# Fitting a minibinder to an AraC-type arabinose-binding domain

A proline sits in a surface loop of the target, a bacterial AraC-type arabinose-binding/dimerisation domain-containing protein, offering its rigid, nonpolar ring to a partner. Our starting binder has 63 residues, with two helices and a short C-terminal tail.

Target sequence: MIRCVKLYTGEDGKSYFTEGSIDLPGGERGDFVSSLVGATSISFRETSQGGSFDWHTAPAHQFVLTLSGTLDFEMPDGSVVRINPGDVLWADDTVGQGHRWHLVDDQPWRRAYVIFAPDAQIPFVPA

Starting binder: MSEKMKMILPEFQRLLQELFDAQKERAEINASEGAESKAGRKVSAKVRRLFRMLSVLQKYLPV

The two are predicted to dock like this:
């Protein structure tokens, strides 16, 4: 199972999150694969331990793939979702108040950003 | 959102749309004239330029 958390903007202009997973339909030999996702680019980023960033929106419709580090993502209503290494974040809150985050462990946040192609179909299953 | 992010974000999103359009154009030209044609090389250069410009702006956009 691959955990996926979707960040989205509600009608009130505030970011929220939905817990879910990447759809991995049953595969032979214990090999499970999602549908293909159209992508425009991939980039990599590292923020040193103790890093944080204040309120901001996602700049594009994208995945954020966490390779190391544990983060708390805070929503405007004060709710918090924890992102662990190996979790997928679907950052779709491209307008509004956005979210903020901080590292909660002693590791750097190492991650990849995958910007979706315009007609990408995201294999997300809400919990 | 910082003042710098507020200035950068609209330009990033505009260039990203240009990239989407250029990639679509490149696919059409490659199918009709070929990637190594004059038109194919020109649109591929445009796509590479857009990637470079977006990479520069992305530094200011932490998510």

Binder Leu9, Phe12, Leu61 and Val63 gather around that proline, target Pro59. Helix 1 continues past target Ile115, Thr40 and Pro118, while helix 2 follows the target strand carrying Ser41, Ser43 and Arg45.

All structures and outcomes here are computed predictions, untested by experiment. Each variant is compared with the parent sequence, the best design so far, and every mutation is in the binder.

## The tail and the face of helix 1

Problem: Would Gln23Leu/Leu61Asp/Val63Asn make the binder better?

Solution: Probably not; it looks far worse. In the parent, binder Leu61 and Val63 cover target Pro59, while Gln23 only grazes target Thr40. The variant cannot be placed reliably. Polar side chains may suit the proline ring poorly, though no single mutation can be blamed.

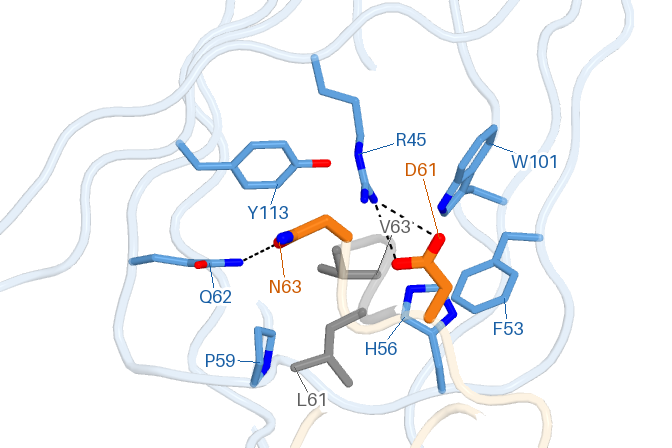
Val63Asn and Leu61Asp, with old side chains gray and new ones orange, near target Arg45, His56 and Pro59 in blue. These views use one predicted model apiece and draw its polar contacts as dashes; the text follows the consensus of the predictions, so the two can differ.

Problem: Explain whether Leu16Lys gains or loses affinity compared with the parent sequence.

Solution: It is predicted to lose a great deal. Binder Leu16 rests against target Ile115, and with lysine no convincing complex forms. Burying a charge against a hydrocarbon side chain is probably too costly.

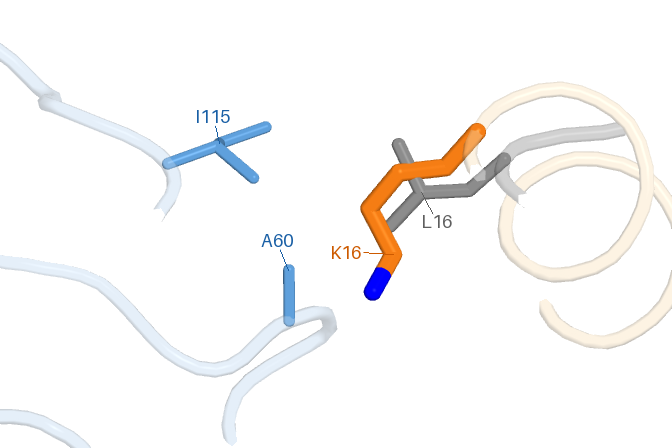
Leu16Lys beside target Ala60 and Ile115.

Problem: Compared with the parent sequence, does Phe20Trp/Phe51Ser/Leu61Trp have improved binding?

Solution: No, predicted binding declines. Binder Trp20 keeps target Pro118 but trades Thr40 for Ala117, and binder Ser51 lets go of target Thr40 and Ser41. Binder Trp61 retains the leucine's contacts and adds a hydrogen bond to the backbone of target Thr57. Lost packing or awkward bulk may outweigh the additions.

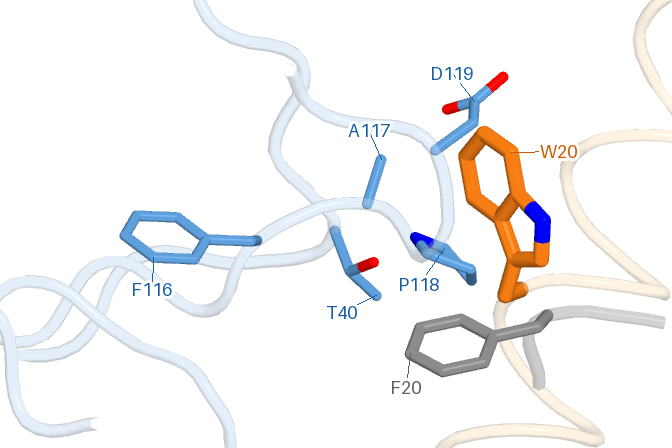
Phe20Trp near target Thr40, Ala117 and Pro118.

## Around the target's proline loop and arginines

Problem: Is the effect of Gln13Arg on affinity positive, negative, or null?

Solution: Positive, by prediction, and Arg13 enters the parent sequence. Binder Gln13 hydrogen-bonds to the backbone of target Pro59; arginine also reaches the backbones of target Ala58 and Thr94. Its long side chain, tipped with hydrogen-bond donors, seems well suited to linking carbonyl oxygens on neighbouring loops.

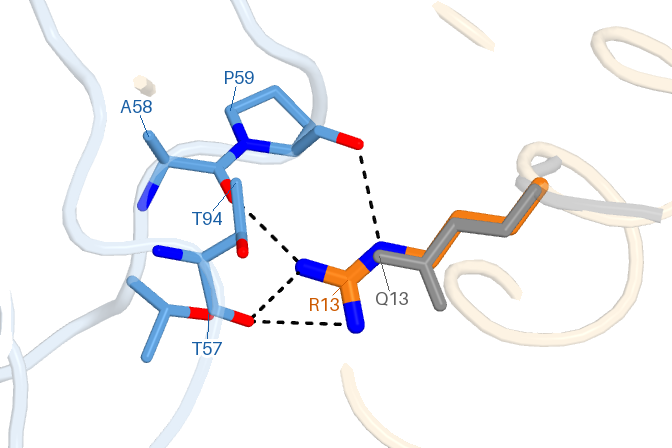
Gln13Arg with target Ala58, Pro59 and Thr94.

Problem: Would Leu9Gln/Phe12Trp/Phe51Thr make the binder better?

Solution: Probably not; it looks worse. Binder Trp12 extends from target Pro59 onto Ala60 and Ile115. However, binder Gln9 only brushes the proline that leucine covers, and Thr51 loses touch with target Ser41. The larger ring apparently cannot compensate for the packing given up elsewhere.

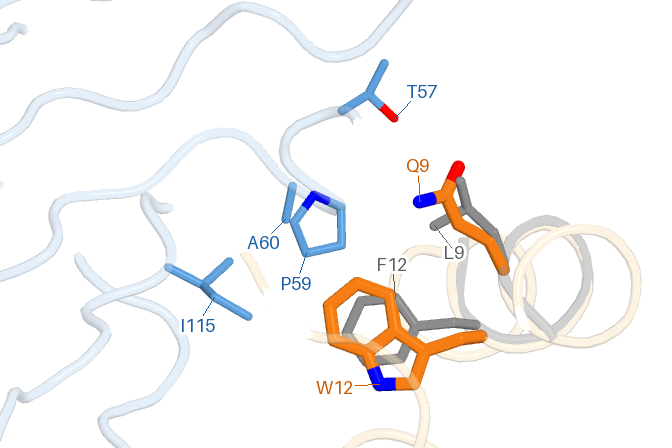
Phe12Trp and Leu9Gln near target Thr57, Pro59, Ala60 and Ile115.

Problem: Explain whether Pro62Asp gains or loses affinity against the parent sequence.

Solution: It gains predicted affinity, and Asp62 is carried forward. Binder Pro62 lies against target Phe53 and His56, bonding through its backbone to Tyr113. Aspartate stays against target Phe53, hydrogen-bonds to Tyr113 and forms salt bridges with Arg45 and Arg111. A negative charge plausibly complements this positive patch.

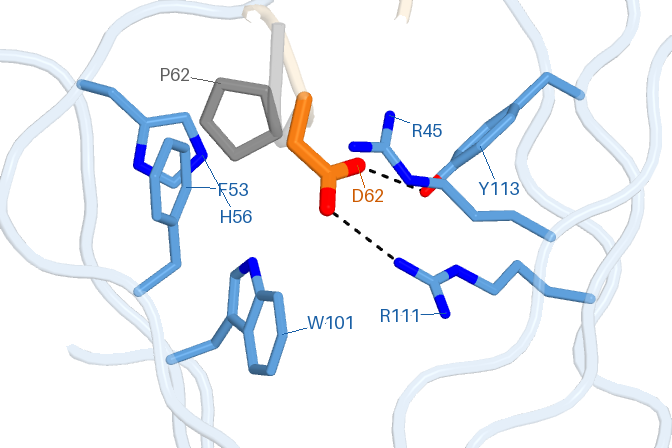
Pro62Asp among target Arg45, Phe53, Arg111 and Tyr113.

Problem: Does Leu9Ala/Leu16Ser/Phe20Ala bind better than the parent sequence?

Solution: No, modelled binding declines. Binder Ala9 and Ser16 fall short of target Pro59 and Ile115, respectively, although Ala20 still touches target Pro118. Binder Arg13 also loses its hydrogen bonds to the target backbone, suggesting that its larger neighbours help hold it in position.

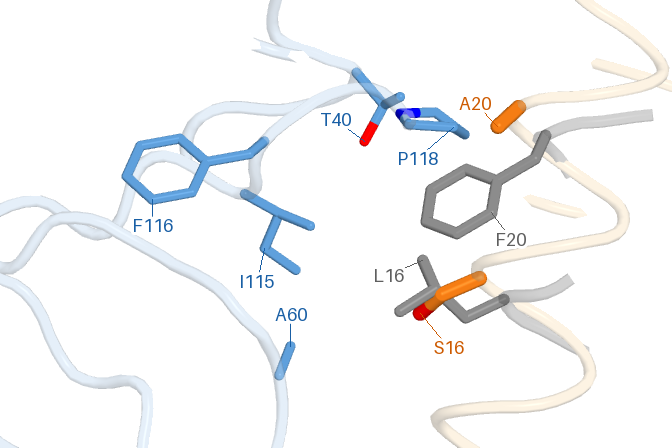
Phe20Ala and Leu16Ser near target Thr40, Ile115 and Pro118.

Problem: Is the effect of Phe12Arg/Leu16Phe/Leu19Gly on affinity positive, negative, or null?

Solution: Strongly negative in the prediction. The original binder residues meet target Pro59, Ile115 and Thr40, respectively, and the variant finds no dependable placement. A charge on a nonpolar face, extra bulk and a helix-weakening glycine could each contribute.

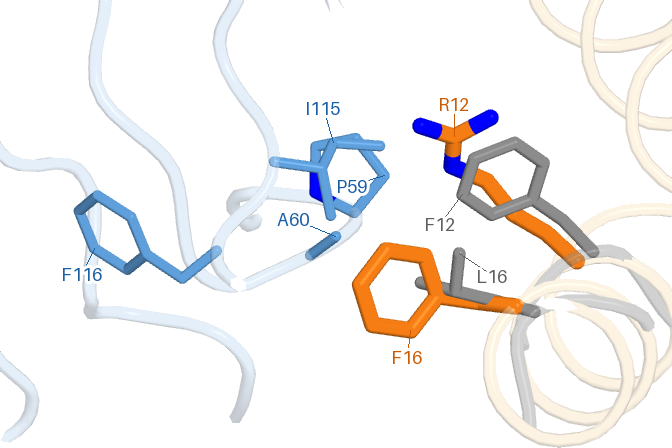
Phe12Arg and Leu16Phe, laid onto the parent's pose, near target Pro59, Ala60 and Ile115.

## The chain ends and neighbouring helix positions

Problem: Would Val63Gln make the binder better?

Solution: Probably not; it looks worse. In this parent, binder Val63 nestles among target Gln62, Val64, Ala91 and Tyr113, with its backbone bonded to target His56 and Trp101. Glutamine makes no lasting contact, and the binder sits differently. The longer, polar side chain may not fit where this tail places valine.

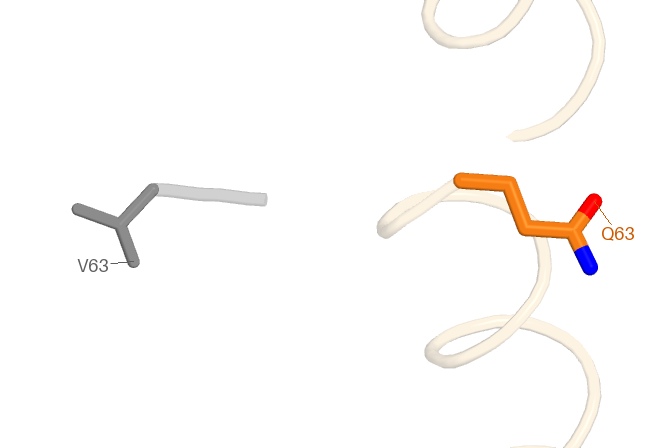
Val63Gln, with the old binder laid onto the new pose and no target residue near enough to draw.

Problem: Explain whether Asp62Ala gains or loses affinity relative to the parent sequence.

Solution: It is expected to lose affinity. Binder Ala62 touches target Phe53 and His56 but gives up the salt bridges to Arg45 and Arg111 and the hydrogen bond to Tyr113. This suggests that the carboxylate itself helps, beyond any benefit of removing proline.

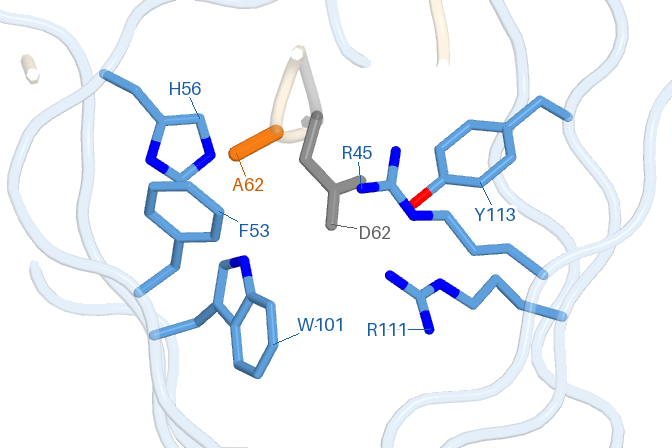
Asp62Ala among target Arg45, Phe53, His56 and Arg111.

Problem: Compared with the parent sequence, does Phe12Trp have improved binding?

Solution: No, predicted binding is on a par, so Phe12 stays. Binder Trp12 keeps target Pro59 and adds Ala60 and Ile115. There seems to be room for a larger aromatic ring, but extra contact need not bring extra benefit.

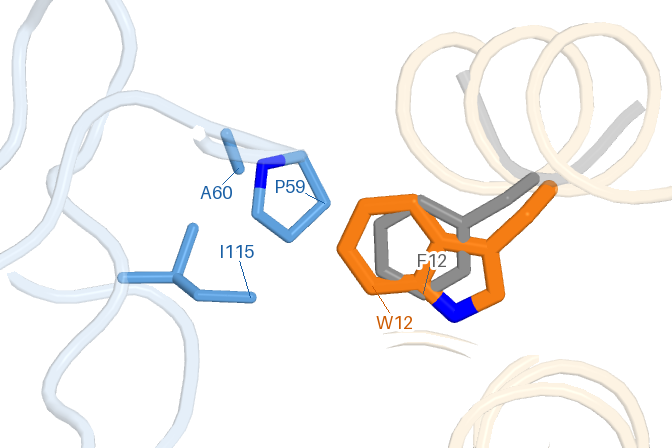
Phe12Trp beside target Pro59, Ala60 and Ile115.

Problem: Is the effect of Met1Val on affinity positive, negative, or null?

Solution: About null, as computed, and Met1 stays. The backbone of binder Met1 hydrogen-bonds to that of target Trp55, whereas valine makes no persistent contact. Chain ends often fray, which may explain why this bond seems dispensable.

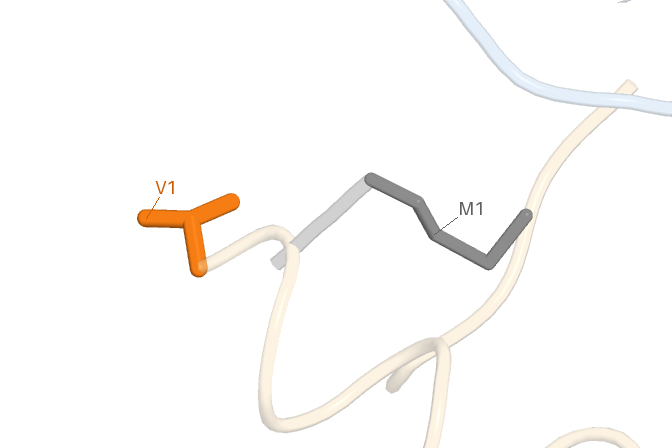
Met1Val, with the old binder laid onto the new pose and no target residue near enough to draw.

Problem: Would Gln58Asp make the binder better?

Solution: Probably not; it looks worse. Binder Asp58 keeps the backbone bond to target Arg45 and adds a salt bridge to it, but loses glutamine's hydrogen bond to target Ser43. Binder Lys59 also loses its backbone bond to that arginine. Glutamine's reach may matter more here than charge pairing.

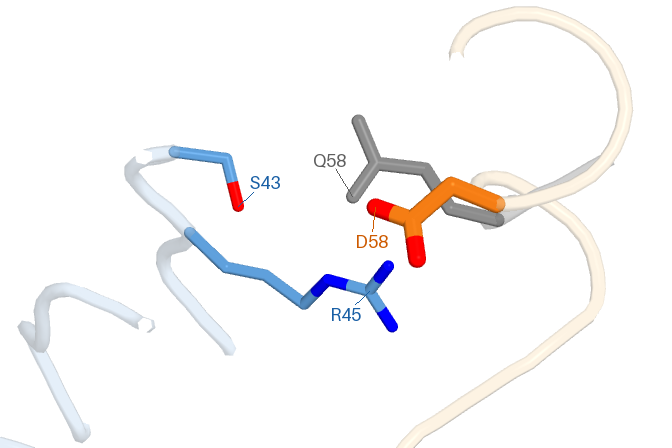
Gln58Asp with target Ser43 and Arg45.

Problem: Explain whether Leu9Phe gains or loses affinity compared with the parent sequence.

Solution: It suffers a large predicted loss. Binder Phe9 still meets target Pro59 and adds Ala58, so the contacts do not explain the result. One possibility is that a rigid ring fits this loop less comfortably than leucine.

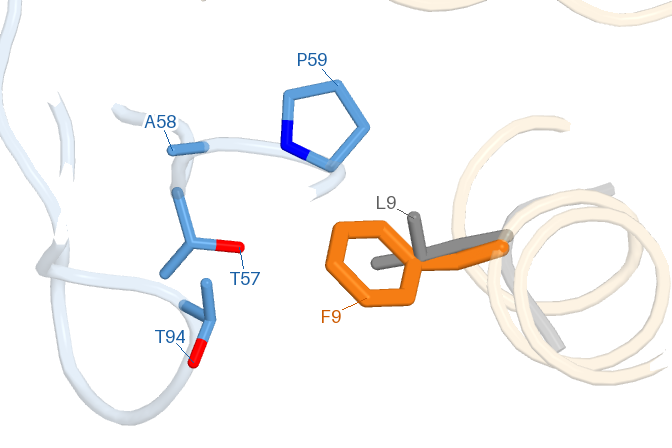
Leu9Phe near target Thr57, Ala58, Pro59 and Thr94.

## The binder's aromatic positions and tail

Problem: Does Phe51Ser bind better than the parent sequence?

Solution: No, modelled binding is on a par, and the parent is kept. Serine gives up the contact between binder Phe51 and target Ser41 at little apparent cost. In hindsight, the tryptophans become the likelier cause of the decline in Phe20Trp/Phe51Ser/Leu61Trp, although that variant has a different parent.

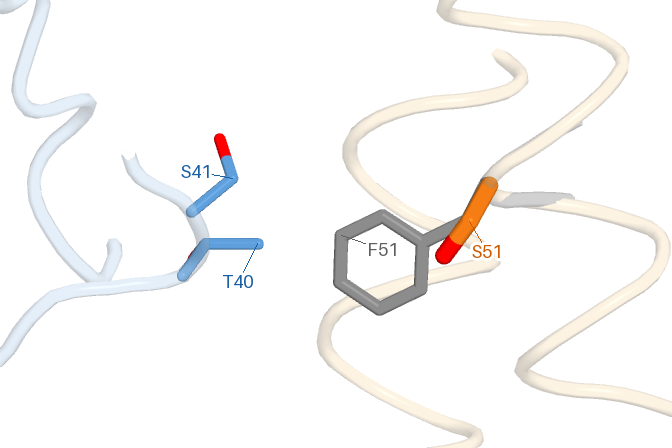
Phe51Ser beside target Thr40 and Ser41.

Problem: Is the effect of Phe51Tyr on affinity positive, negative, or null?

Solution: Essentially null in the prediction, so Phe51 stays. Binder Tyr51 remains against target Ser41 and adds a hydrogen bond to the backbone of Thr40. Such a bond may merely replace one to water.

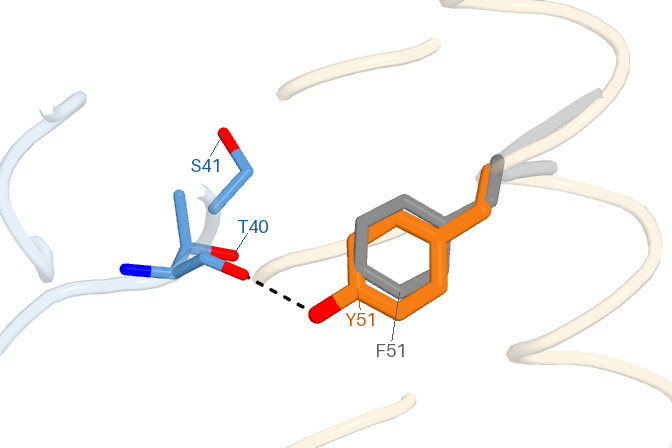
Phe51Tyr beside target Thr40 and Ser41.

Problem: Would Phe20Tyr make the binder better?

Solution: Probably not; it looks unchanged, and the parent stands. Binder Tyr20 keeps target Thr40 and Pro118, adds Ala117 and hydrogen-bonds to Asp119. Meanwhile, binder Leu19 slips off target Thr40, so small gains and losses may cancel.

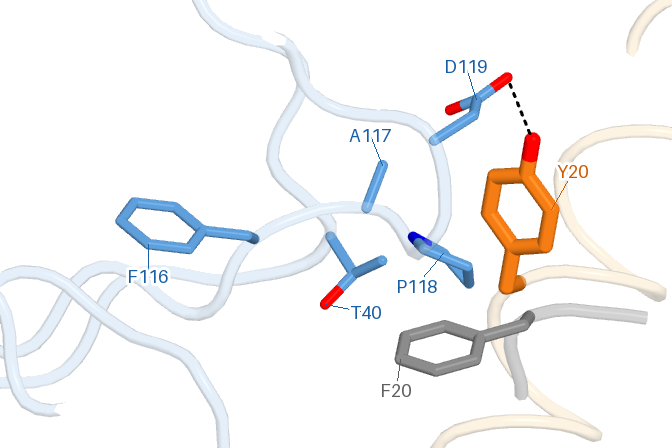
Phe20Tyr near target Thr40, Ala117, Pro118 and Asp119.

Problem: Explain whether Phe12Val gains or loses affinity against the parent sequence.

Solution: Predicted affinity falls sharply. Binder Val12 no longer reaches target Pro59, and on helix 2, Gln58 and Lys59 lose their respective bonds to target Ser43 and Arg45. Since tryptophan is tolerated, a large ring here probably helps seat both helices.

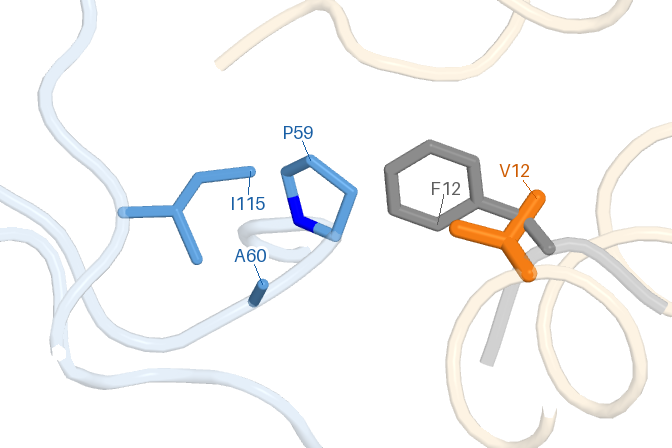
Phe12Val beside target Pro59, Ala60 and Ile115.

Problem: Compared with the parent sequence, does Phe20Tyr/Lys59Pro/Val63Gln have improved binding?

Solution: Yes, predicted binding improves, and all three mutations are kept. Binder Tyr20 adds target Ala117, while the binder's new proline gives up lysine's backbone bond to target Arg45. Binder Gln63 leaves valine's contacts with target Val64 and Ala91 and lies against target Pro59 and Tyr113. It hydrogen-bonds to target Gln62 and, through its backbone, to target Trp101 and Arg111.

Alone, Phe20Tyr looks neutral and Val63Gln worse. Proline may restrict the backbone so that the tail presents glutamine differently, but Lys59Pro is never tried alone, so the credit belongs to the combination.

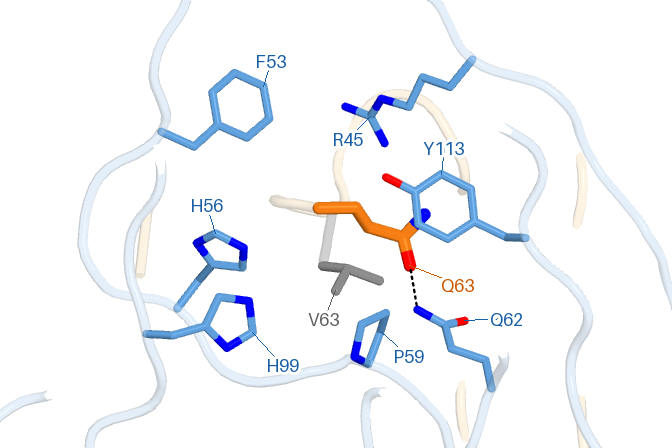
Val63Gln among target His56, Pro59, Gln62 and Tyr113.

## The whole interface

The best design carries Gln13Arg/Phe20Tyr/Lys59Pro/Pro62Asp/Val63Gln. It is predicted to be far better than the start, with a confidently modelled interface.

Final binder: MSEKMKMILPEFRRLLQELYDAQKERAEINASEGAESKAGRKVSAKVRRLFRMLSVLQPYLDQ

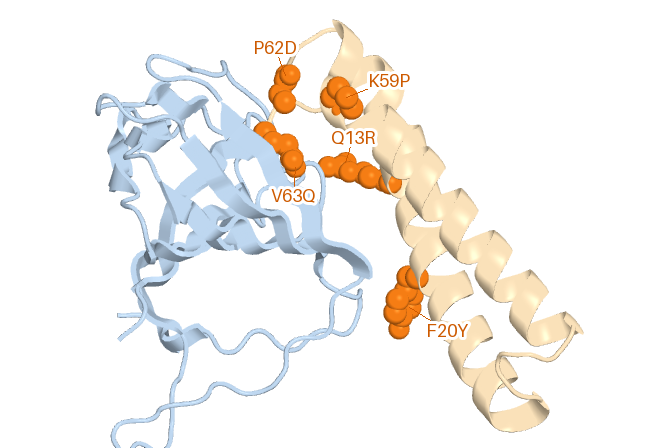
The final complex, with the target pale blue, the binder pale orange and side chains that differ from the start as orange spheres.

The predictions favor a well-fitted nonpolar face on binder helix 1: leucine at position 9 and phenylalanine or tryptophan at 12 against target Pro59, and leucine at 16 against target Ile115. Arginine at binder position 13 ties into the target's loop backbones, and either phenylalanine or tyrosine at 20 covers target Pro118. On helix 2, glutamine at 58 is preferred for its apparent ability to reach target Ser43, while binder positions 1 and 51 tolerate the single mutations tried.

In the binder's tail, the predictions favor keeping Leu61 and placing aspartate at 62. That aspartate pairs with target Arg45 and Arg111 when introduced, but in the final model it only rests against target His56, so those salt bridges appear to depend on the rest of the design. Glutamine at 63 is favored only alongside Lys59Pro and Phe20Tyr.

The same predictions argue against lysine at binder position 16, phenylalanine at 9, valine at 12, aspartate at 58, and shrinking several helix 1 side chains together. They favor preserving the fit around the target's proline and judging the tail's mutations as a unit.